Residue by Residue: Antibody Mutants Against a p14-like Subunit of Ribonuclease P

The target was a p14-like protein subunit of ribonuclease P from the freshwater polyp Hydra vulgaris. Ribonuclease P is the enzyme that trims the leading end of precursor transfer RNAs. The sequence used here may be only one domain of the protein.

Target sequence: MGKKKNVDNSITLLVHLELEDATQLTQFEYECAILSALESLHGQIGSAINFDIESYDQSFAKLTLNKSDMIKFWSALSLYGYYEGKRCAFRVAYDCQKINH

The binder was an antibody Fv, a VH domain paired with a VL domain, and it began from these sequences.

Starting design: VH: EVQLQESGPSLVKPSQTLSLTCSVTGDSITSNAWSWIRKFPGNKLEYMGYIKADGSTHYHPSLKSRISITRDTSKNQHYLQLSSVTTEDTATYYCANLEKDYWGEGTLVTVSA VL: DIVLTQSPATLSVTPGDSVSLSCRASQSVSKVLHWYQQKSHESPRLLIKYATRSVSGIPSRFSGSGSGTDFTLSINSVETEDFGMYFCQQSKGHPYTFGGGTKLEIK

Computed backbone of the complex, before any changes:
């Protein structure tokens, strides 16, 4: 039974939201889009996922969350296609400079 | 440290235009959304509108015909203009960035004949 | 407009009491509800964001719960500096709106 050396249970993701008309979102609107995506796929369990925005600029954020929530978080964002009547796409990636290797 | 300071007249006559300035130090007004909120007598708060980083605005629908929020990026200031005021516009006016929890001190504006 | 109804309008307590303040929305705001404190002659201060998330520098006796239409701000063991006004605010839908407030006062 392998033991994982993991003293940090958080991960950092790079999350960009693209809208069909390239509208710039405020941070409130951006966080609302994330919460809507989480609730849309997972209901209240999804919207209860905690995350922190480390930095935000022009619909692009560096954010942290608990590793145990990553699959729910990433799947909800990846499947979310509309925000306030506009087509949208979340692009999610690891922050390769914040390693968990 | 980020600081927000409202300035402008404290007394305005009915039918005139209320004009306020928000001066921001410690952060750039082009990197965030900047808002105006007012507090009426009786502790009722109203979110009036905001100006985004790209210069676009969003206004409360009940104010849309009378409100203008603008900015001067070289002075790092944003402005509120509210036309055709009545005594019902008497309130303490705050400039704010709600996302970062930045608030000015607030300025009481009284509208009276 | 999404109407936020806060209750009670006034809450009189002795320091050391634990209290709960209610905010009800006229339609779902998901978790996009925030709690502010405003003391006399001060600007509002954010206490809780997105219904349940803590804010740096805010004492841990403040906590939030709820989602959808029913939200609660809880204060465990009220301290003398906690007296003042408390507002909920939603940023789910435009226009953003505030609740009517709850005044927390000393008994």
């Amino acid at each position: 039974m392998g033991k994982k050396k993991n003293v940090d249970n958080s991960i950092t993701l790079l999350v960009h939201l693209e809208l069909e008309d390239a509208t710039q979102l405020t941070q409130f609107e951006y966080e609302c889009a994330i919460l809507s995506a989480l609730e849309s796929l997972h209901g209240q369990i999804g919207s209860a996922i905690n995350f922190d925005i480390e930095s935000y600029d022009q619909s692009f954020a560096k954010l942290t969350l608990n590793k145990s929530d990553m699959i729910k978080f990433w799947s909800a964002l990846s499947l979310y296609g509309y925000y306030e009547g506009k087509r949208c796409a979340f692009r999610v990636a690891y922050d390769c400079q914040k390693i968990n290797h | 440290e980020v600081q927000l300071q409202e300035s402008g007249p404290s007394l305005v006559k009915p039918s005139q235009t209320l004009s306020l300035t928000c001066s921001v130090t410690g952060d750039s007004i082009t990197s965030n959304a900047w808002s105006w909120i007012r507090k009426f007598p009786g502790n009722k708060l109203e979110y009036m509108g905001y100006i985004k980083a790209d210069g676009s605005t969003h206004y409360h629908p009940s104010l849309k015909s009378r409100i203008s929020i603008t900015r001067d990026t070289s002075k790092n200031q944003h402005y509120l203009q509210l036309s055709s005021v009545t005594t019902e516009d008497t309130a303490t006016y705050y400039c704010a960035n709600l996302e970062k929890d930045y608030w000015g001190e607030g300025t009481l504006v009284t509208v009276s004949a | 407009d999404i109407v936020l109804t806060q209750s009670p309008a006034t809450l009189s307590v002795t320091p050391g009491d634990s209290v709960s303040l209610s905010c009800r929305a006229s339609q779902s705001v998901s978790k996009v509800l925030h709690w502010y404190q405003q003391k006399s002659h001060e600007s509002p201060r954010l206490l809780i964001k997105y219904a349940t998330r803590s804010v740096s520098g805010i004492p841990s006796r403040f906590s939030g719960s709820g989602s959808g239409t029913d939200f609660t701000l809880s204060i465990n063991s009220v301290e003398t500096e906690d007296f003042g006004m408390y507002f909920c605010q939603q940023s789910k839908g435009h226009p953003y709106t505030f609740g009517g407030g709850t005044k927390l006062e000393i008994k």

Residues are numbered sequentially along each chain, so the numbers may not match standard antibody schemes. Everything below is computation, not measurement: a structure prediction model supplied the complexes, and its scoring of the interface supplied every judgement about binding.

The site on the target combined a helical stretch, from Gln27 to Glu39, with the loop before it (Thr23 to Thr26) and a second segment around Asn50 to Ile53. It offered two kinds of surface. One was greasy, with Phe28, Cys32, Leu35 and Phe51. The other was acidic, with Glu29, Glu31, Glu39 and Asp52. In the starting model, VH covered mainly Gln24 to Glu29, while VL lay over Phe28, the helix and the Phe51 segment. Each mutant below was built on the running best and compared with it.

The first mutant carried R53W in CDR-L2 of VL. Arg53 had formed a salt bridge with target Glu31, hydrogen-bonded to the backbone of target Phe51 and rested against that phenylalanine. The mutation was predicted to impair binding, so the starting design remained the running best. Trp53 still lay against Phe51, but both polar contacts were gone. Elsewhere, VH Glu99 lost a hydrogen bond to the backbone of Gln27, and VL Tyr96 lost its contact with Phe28. A likely reason is that tryptophan, though large, has no charge to answer Glu31.

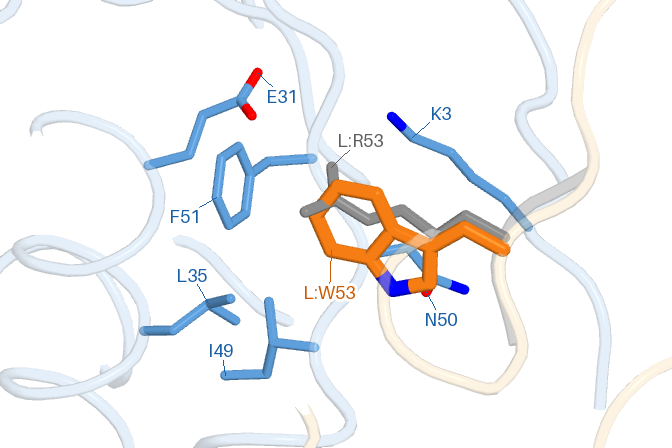
VL R53W in close-up, with the old side chain in gray, the new one in orange and target residues, including Glu31 and Phe51, in blue. The close-ups each come from a single predicted structure, whose polar contacts are dashed; the text goes by what most predictions agree on, which may be fewer bonds.

The next mutant joined two VL mutations, S30P in CDR-L1 and R53K in CDR-L2. Ser30 had made only slight contact with target Glu39 and Ser47; Arg53 had the contacts just described. The pair was predicted to be tolerated, ranking about level with the running best, which was kept. Pro30 sat against Glu39. Lys53 kept the hydrogen bond to the backbone of Phe51 but not the salt bridge. Around them, VL Lys31 gained a hydrogen bond to Asn50, VL Tyr50 shifted from Leu35 towards Phe28, and VL Lys92 reached Cys32, while VH Ala33 and Tyr50 both lost Thr26. Gains and losses may have cancelled, and the pair cannot say what either mutation did alone.

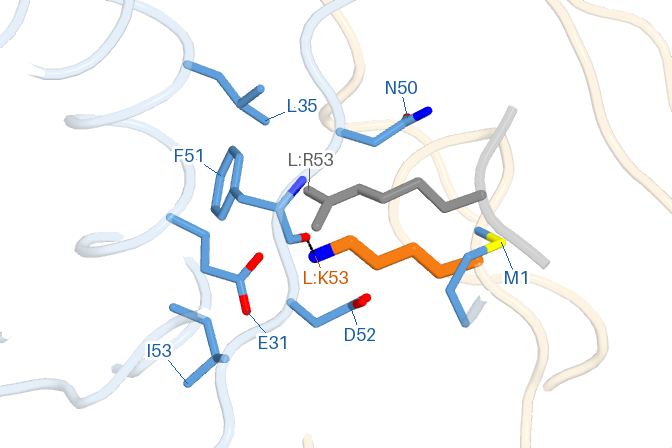
VL R53K in close-up, with target residues including Glu31, Asn50, Phe51 and Asp52.

Y96S changed CDR-L3 of VL, where Tyr96 had packed against target Phe28. This mutant was predicted to bind worse, and the running best did not change. Ser96 made no steady contact with the target. The probable cause is simple: serine is too small and polar to replace an aromatic ring beside Phe28.

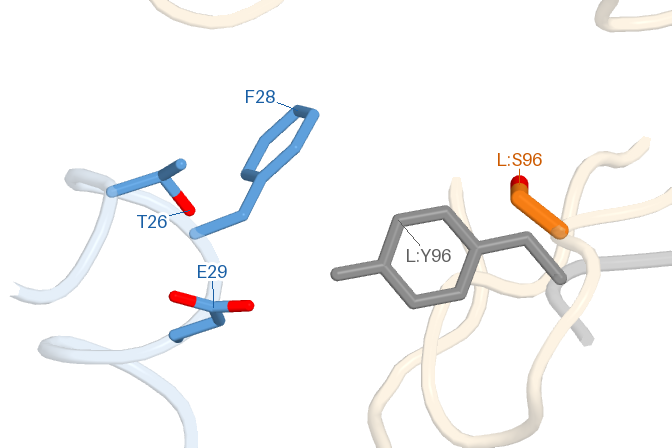
VL Y96S in close-up, with target residues Thr26, Phe28 and Glu29.

Y50R fell in CDR-L2 of VL. Tyr50 had hydrogen-bonded to target Glu31 and packed on Glu31 and Leu35. The mutation was predicted to be advantageous, and this mutant became the running best. Arg50 hydrogen-bonded to the backbone of Phe51 and packed on its ring. Its neighbor VL Arg53 gave up Glu31 and the Phe51 backbone, and instead contacted Asn50 and formed a salt bridge with Asp52. An added positive charge probably suits a patch that holds both Glu31 and Asp52.

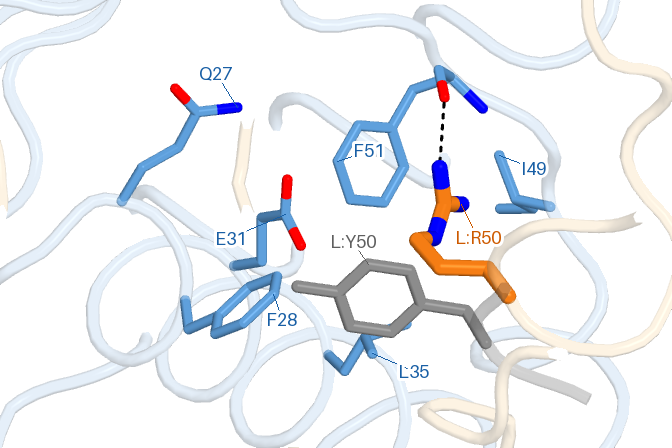
VL Y50R in close-up, with target residues including Glu31, Leu35 and Phe51.

Two VL mutations came together next: V32F in CDR-L1 and Y96F in CDR-L3. Val32 had packed on target Cys32, and Tyr96 on Phe28. The double mutant ranked far lower in the predictions, and the running best stood. Yet Phe32 touched more of the helix, reaching Glu31, Cys32 and Leu35, and Phe96 stayed on Phe28. VH Lys52 gained contact with Gln24, while VL Arg50 lost its packing on Phe51. These contacts do not account for so large a drop, and the two mutations cannot be separated.

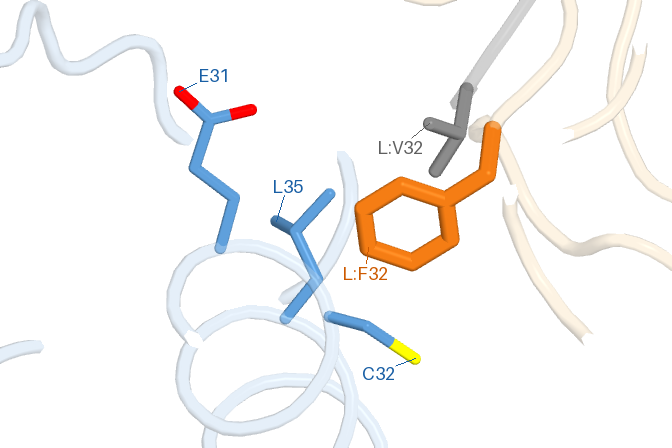
VL V32F in close-up, with target residues Glu31, Cys32 and Leu35.

In CDR-H3 of VH, the mutation was E99Y. Glu99 had hydrogen-bonded to target Thr26 and to the backbone of Gln27 and Phe28, and had packed on the latter two. The mutant was predicted to bind worse and was not carried forward. Tyr99 kept the packing on Gln27 and Phe28 but none of the hydrogen bonds. It seems that an aromatic ring did not make up for the lost acid.

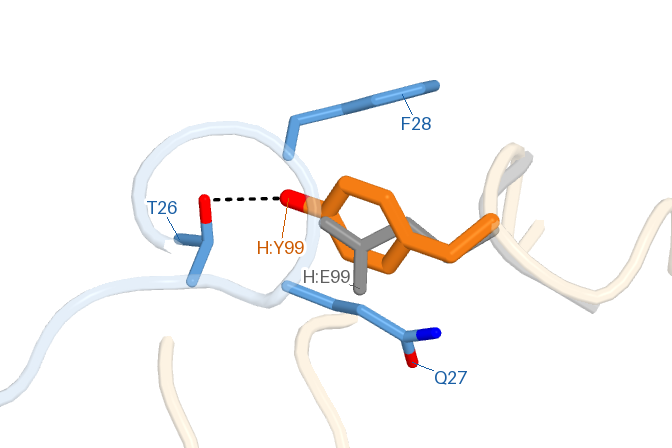
VH E99Y in close-up, with target residues Thr26, Gln27 and Phe28.

R50S returned to CDR-L2 of VL, replacing the arginine that held the backbone and ring of Phe51. It was predicted to impair binding, and Arg50 stayed in the running best. Ser50 hydrogen-bonded to Glu31 but let go of Phe51, and VL Arg53 lost its packing on Asn50. Serine is probably too short, and lacks the charge, to do arginine's work here.

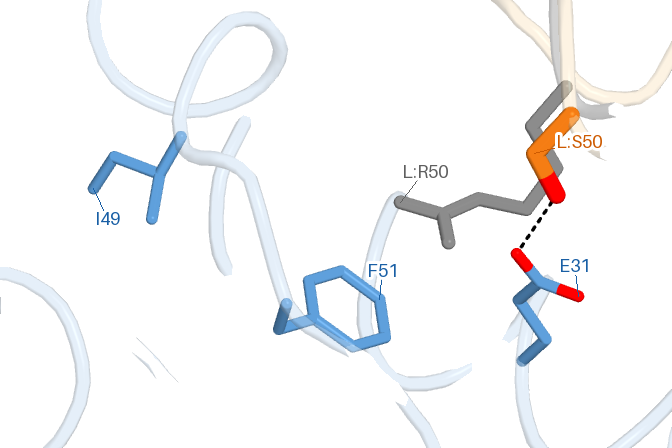
VL R50S in close-up, with target residues Glu31, Ile49 and Phe51.

The following mutant paired two VH mutations, Y50K in CDR-H2 and E99H in CDR-H3. Tyr50 had packed on target Thr26, and Glu99 had the hydrogen bonds and packing already described. Together they were predicted to be severely damaging, and the running best was unchanged. The model did not settle on a trustworthy placement, so no new contacts can be read, and the cause stays open.

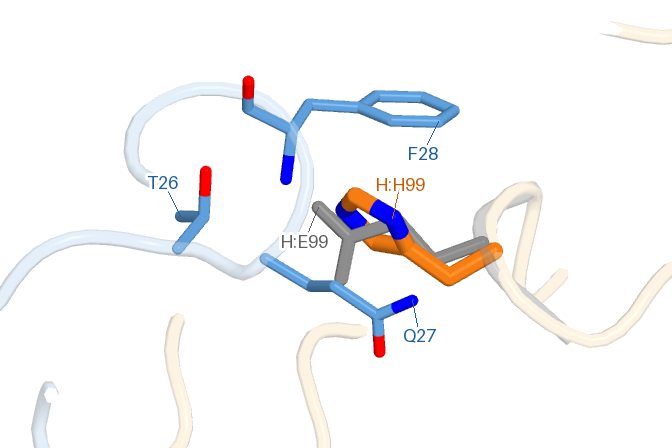
VH E99H in close-up, laid onto the earlier design's pose, with target residues Thr26, Gln27 and Phe28.

VH Y50K appeared again, this time with H94K in CDR-L3 of VL. Tyr50 had packed on Thr26, and His94 had hydrogen-bonded to target Glu29. Once more the predicted binding was far worse, and the mutant was set aside. Both new lysines formed salt bridges with Glu29, and VL Arg50 lost its packing on Phe51. Perhaps two positive charges crowding one acid repelled each other; in any case, extra salt bridges did not bring a better ranking.

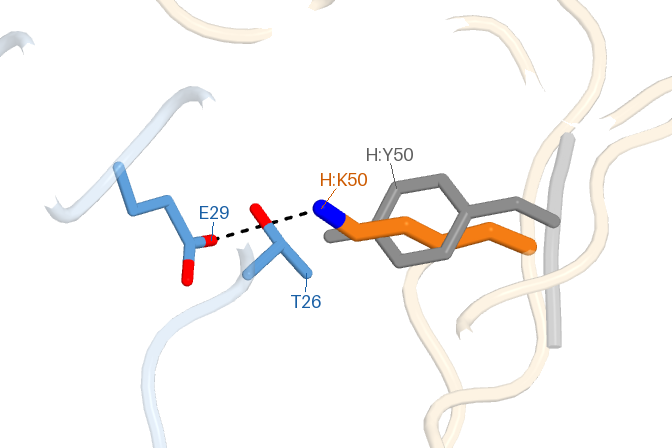
VH Y50K in close-up, with target residues Thr26 and Glu29.

K52S, also in CDR-H2 of VH, replaced a lysine that hydrogen-bonded to the backbone of target Gln24 and packed on Thr26. The mutant ranked lower in the predictions, leaving the running best as it was. Ser52 managed only a slight touch on Thr26. A short side chain without charge probably cannot cover what the long lysine covered.

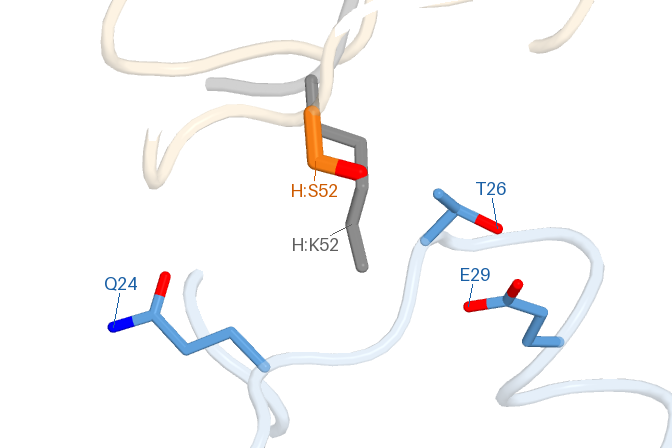
VH K52S in close-up, with target residues Gln24, Thr26 and Glu29.

With R50I, VL position 50 changed again, from the arginine on Phe51 to a branched hydrophobic residue. Binding was predicted to be worse, and Arg50 was retained. Ile50 packed on Glu31 and Leu35, but the whole pose differed, so a contact-by-contact comparison is loose. One plausible reason is that isoleucine offers no charge to this acidic patch.

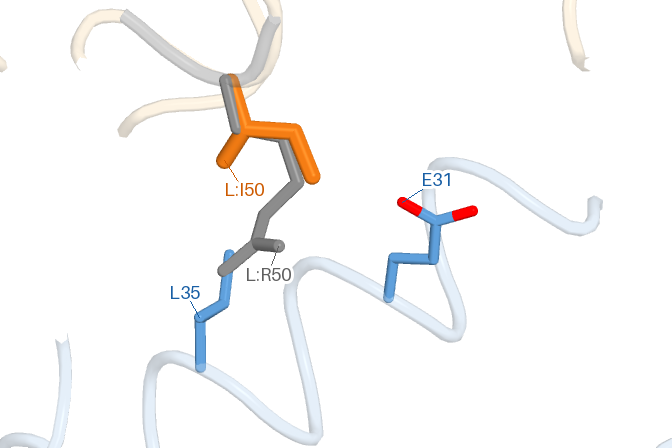
VL R50I in close-up, with the old binder laid onto the new pose and target residues Glu31 and Leu35.

K31S altered CDR-L1 of VL, where Lys31 had only grazed target Ser47 and Ala48. The mutation was predicted to be tolerated, with a ranking about equal to that of the running best, which was kept. Ser31 made a similarly faint contact, now with Leu35. There was probably little here to lose.

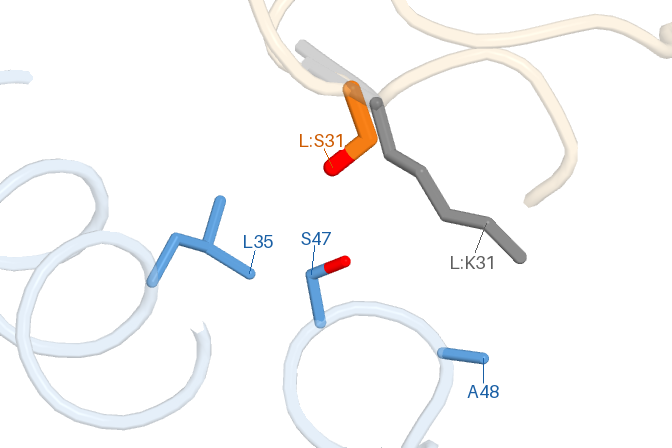
VL K31S in close-up, with target residues Leu35, Ser47 and Ala48.

Y50L brought a third visit to VH position 50 in CDR-H2, where Tyr50 packed on Thr26. This mutant was predicted to bind better and became the running best. Oddly, Leu50 made no steady contact with the target at all. The contacts therefore do not explain the gain.

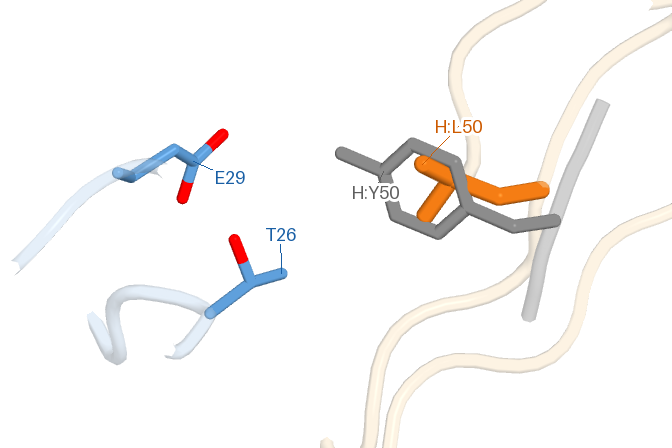
VH Y50L in close-up, with target residues Thr26 and Glu29.

H94R tested VL position 94 in CDR-L3 by itself; His94 had hydrogen-bonded to Glu29. It was predicted to be neutral, neither clearly better nor worse, and the running best kept its histidine. Arg94 formed a salt bridge with Glu29. One polar contact had replaced another, which may be why little changed.

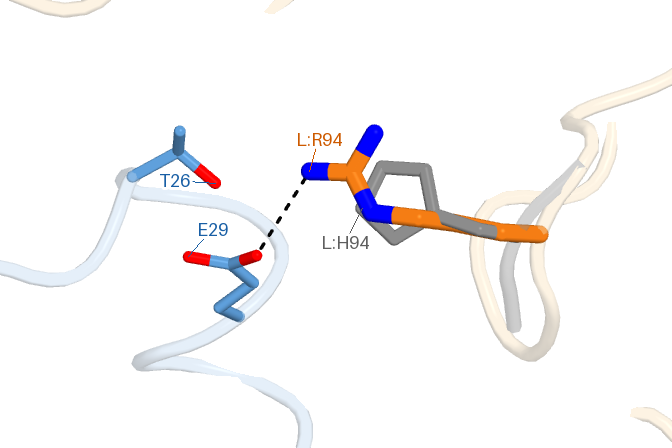
VL H94R in close-up, with target residues Thr26 and Glu29.

Another double mutant combined VH K52F in CDR-H2 with VL Y96F in CDR-L3. Lys52 had hydrogen-bonded to the Gln24 backbone, packed on Thr26 and formed a salt bridge with Glu29; Tyr96 had packed on Phe28. The combination was predicted to be highly damaging and was not kept. Phe52 packed on Gln24, Leu25 and Thr26, while Phe96 lay against Thr26 and Glu29 instead of Phe28. The pose shifted, and several VH contacts went with it: Ala33 and Glu99 lost packing on Thr26, and Leu98 lost Phe28. New contacts from VH Asp54 to Gln24, VL Lys92 to Cys32 and VL His94 to Glu29 did not compensate. Phenylalanine cannot pair with Glu29 as lysine did, which may be part of the cause, though the blame cannot be divided.

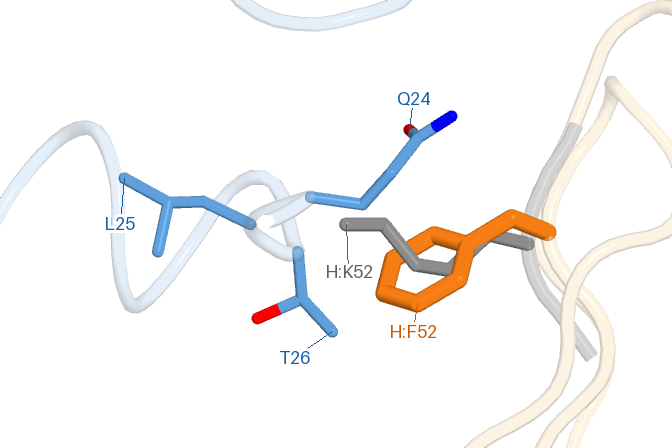
VH K52F in close-up, with the old binder laid onto the new pose and target residues Gln24, Leu25 and Thr26.

R53L in CDR-L2 and S91G in CDR-L3 were then made together in VL. Arg53 had packed on Asn50 and formed a salt bridge with Asp52, and Ser91 had packed on Phe28. Predicted binding fell far below that of the running best, which stayed in place. Leu53 only skimmed Asn50 and Phe51, and Gly91 only brushed Cys32. Loss of the charge facing Asp52 probably contributed, but the share due to S91G is unknown.

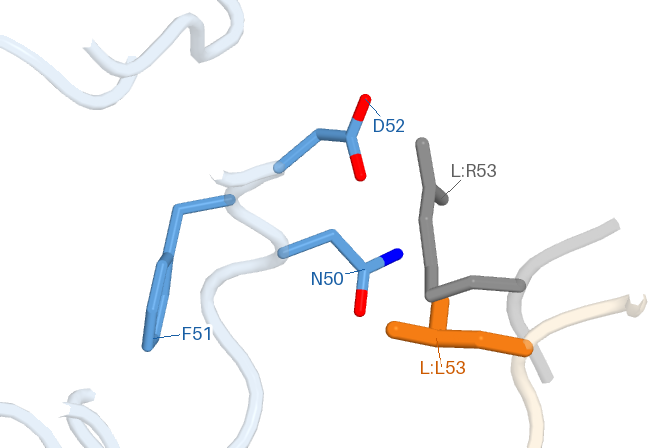
VL R53L in close-up, with target residues Asn50, Phe51 and Asp52.

The next mutant joined VH S56N in CDR-H2 to VL V32L in CDR-L1. Ser56 had no steady contact with the target, while Val32 packed on Cys32. The pair was predicted to improve binding, and it replaced the running best. Asn56 still made no steady contact, whereas Leu32 spread over Glu31, Cys32 and Leu35. The larger hydrophobic side chain is a reasonable explanation, but the two mutations were never tested apart.

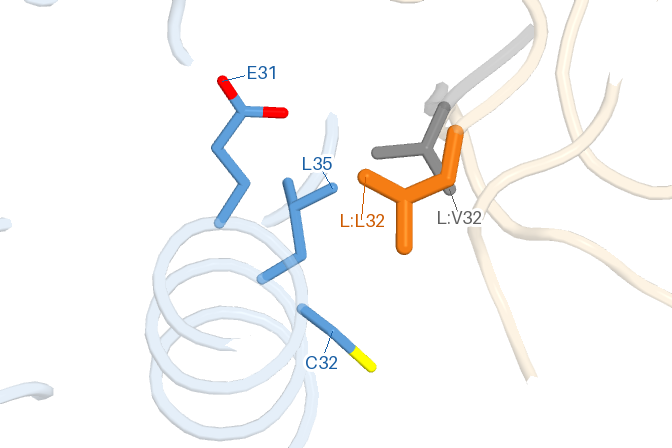
VL V32L in close-up, with target residues Glu31, Cys32 and Leu35.

That mutant was the overall best. It differed from the starting design by VH Y50L and S56N and VL V32L and Y50R, and it was predicted to bind far better than the start, with a confidently modelled interface.

Final design: VH: EVQLQESGPSLVKPSQTLSLTCSVTGDSITSNAWSWIRKFPGNKLEYMGLIKADGNTHYHPSLKSRISITRDTSKNQHYLQLSSVTTEDTATYYCANLEKDYWGEGTLVTVSA VL: DIVLTQSPATLSVTPGDSVSLSCRASQSVSKLLHWYQQKSHESPRLLIKRATRSVSGIPSRFSGSGSGTDFTLSINSVETEDFGMYFCQQSKGHPYTFGGGTKLEIK

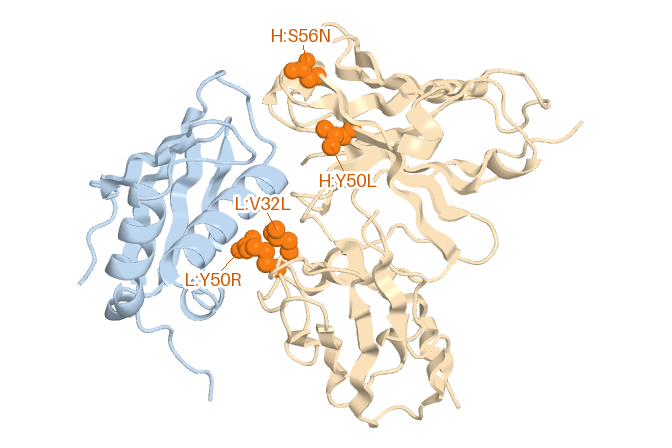
The whole final complex, with the target in pale blue, the binder in pale orange and the side chains that differ from the start as orange spheres.

What, then, does this target want from a binder? The predictions favored positive charge from CDR-L2 against Glu31 and Asp52. At VL position 50, arginine outranked tyrosine, serine and isoleucine, and in the final model it made salt bridges with both acids. At VL position 53, arginine was the safest choice: tryptophan ranked worse, leucine was part of a badly failing pair, and lysine was tolerated alongside S30P.

On the VH side, the predictions favored keeping a long, positive lysine at position 52, which served Gln24, Thr26 and Glu29, and an acid at position 99, which hydrogen-bonded along Thr26 to Phe28. Serine at 52 and tyrosine at 99 each ranked lower alone.

Phe28 called for aromatic cover from VL Tyr96. Serine failed there, and phenylalanine appeared only in two poor pairs, so its own effect is unsettled. VL position 32 seemed to suit a mid-sized hydrophobic residue. Leucine came with a gain and phenylalanine with a large loss, each beside another mutation, although both touched the same target residues.

Positive charge was not welcome everywhere. At VH position 50, leucine was favored over tyrosine, while lysine figured in two badly failing pairs. VL positions 31 and 94 looked more forgiving, since K31S and H94R changed little. The broad advice is to match the acids near CDR-L2 with arginine, keep the polar anchors of VH and the aromatic cover on Phe28, and avoid judging a mutation by its number of contacts alone.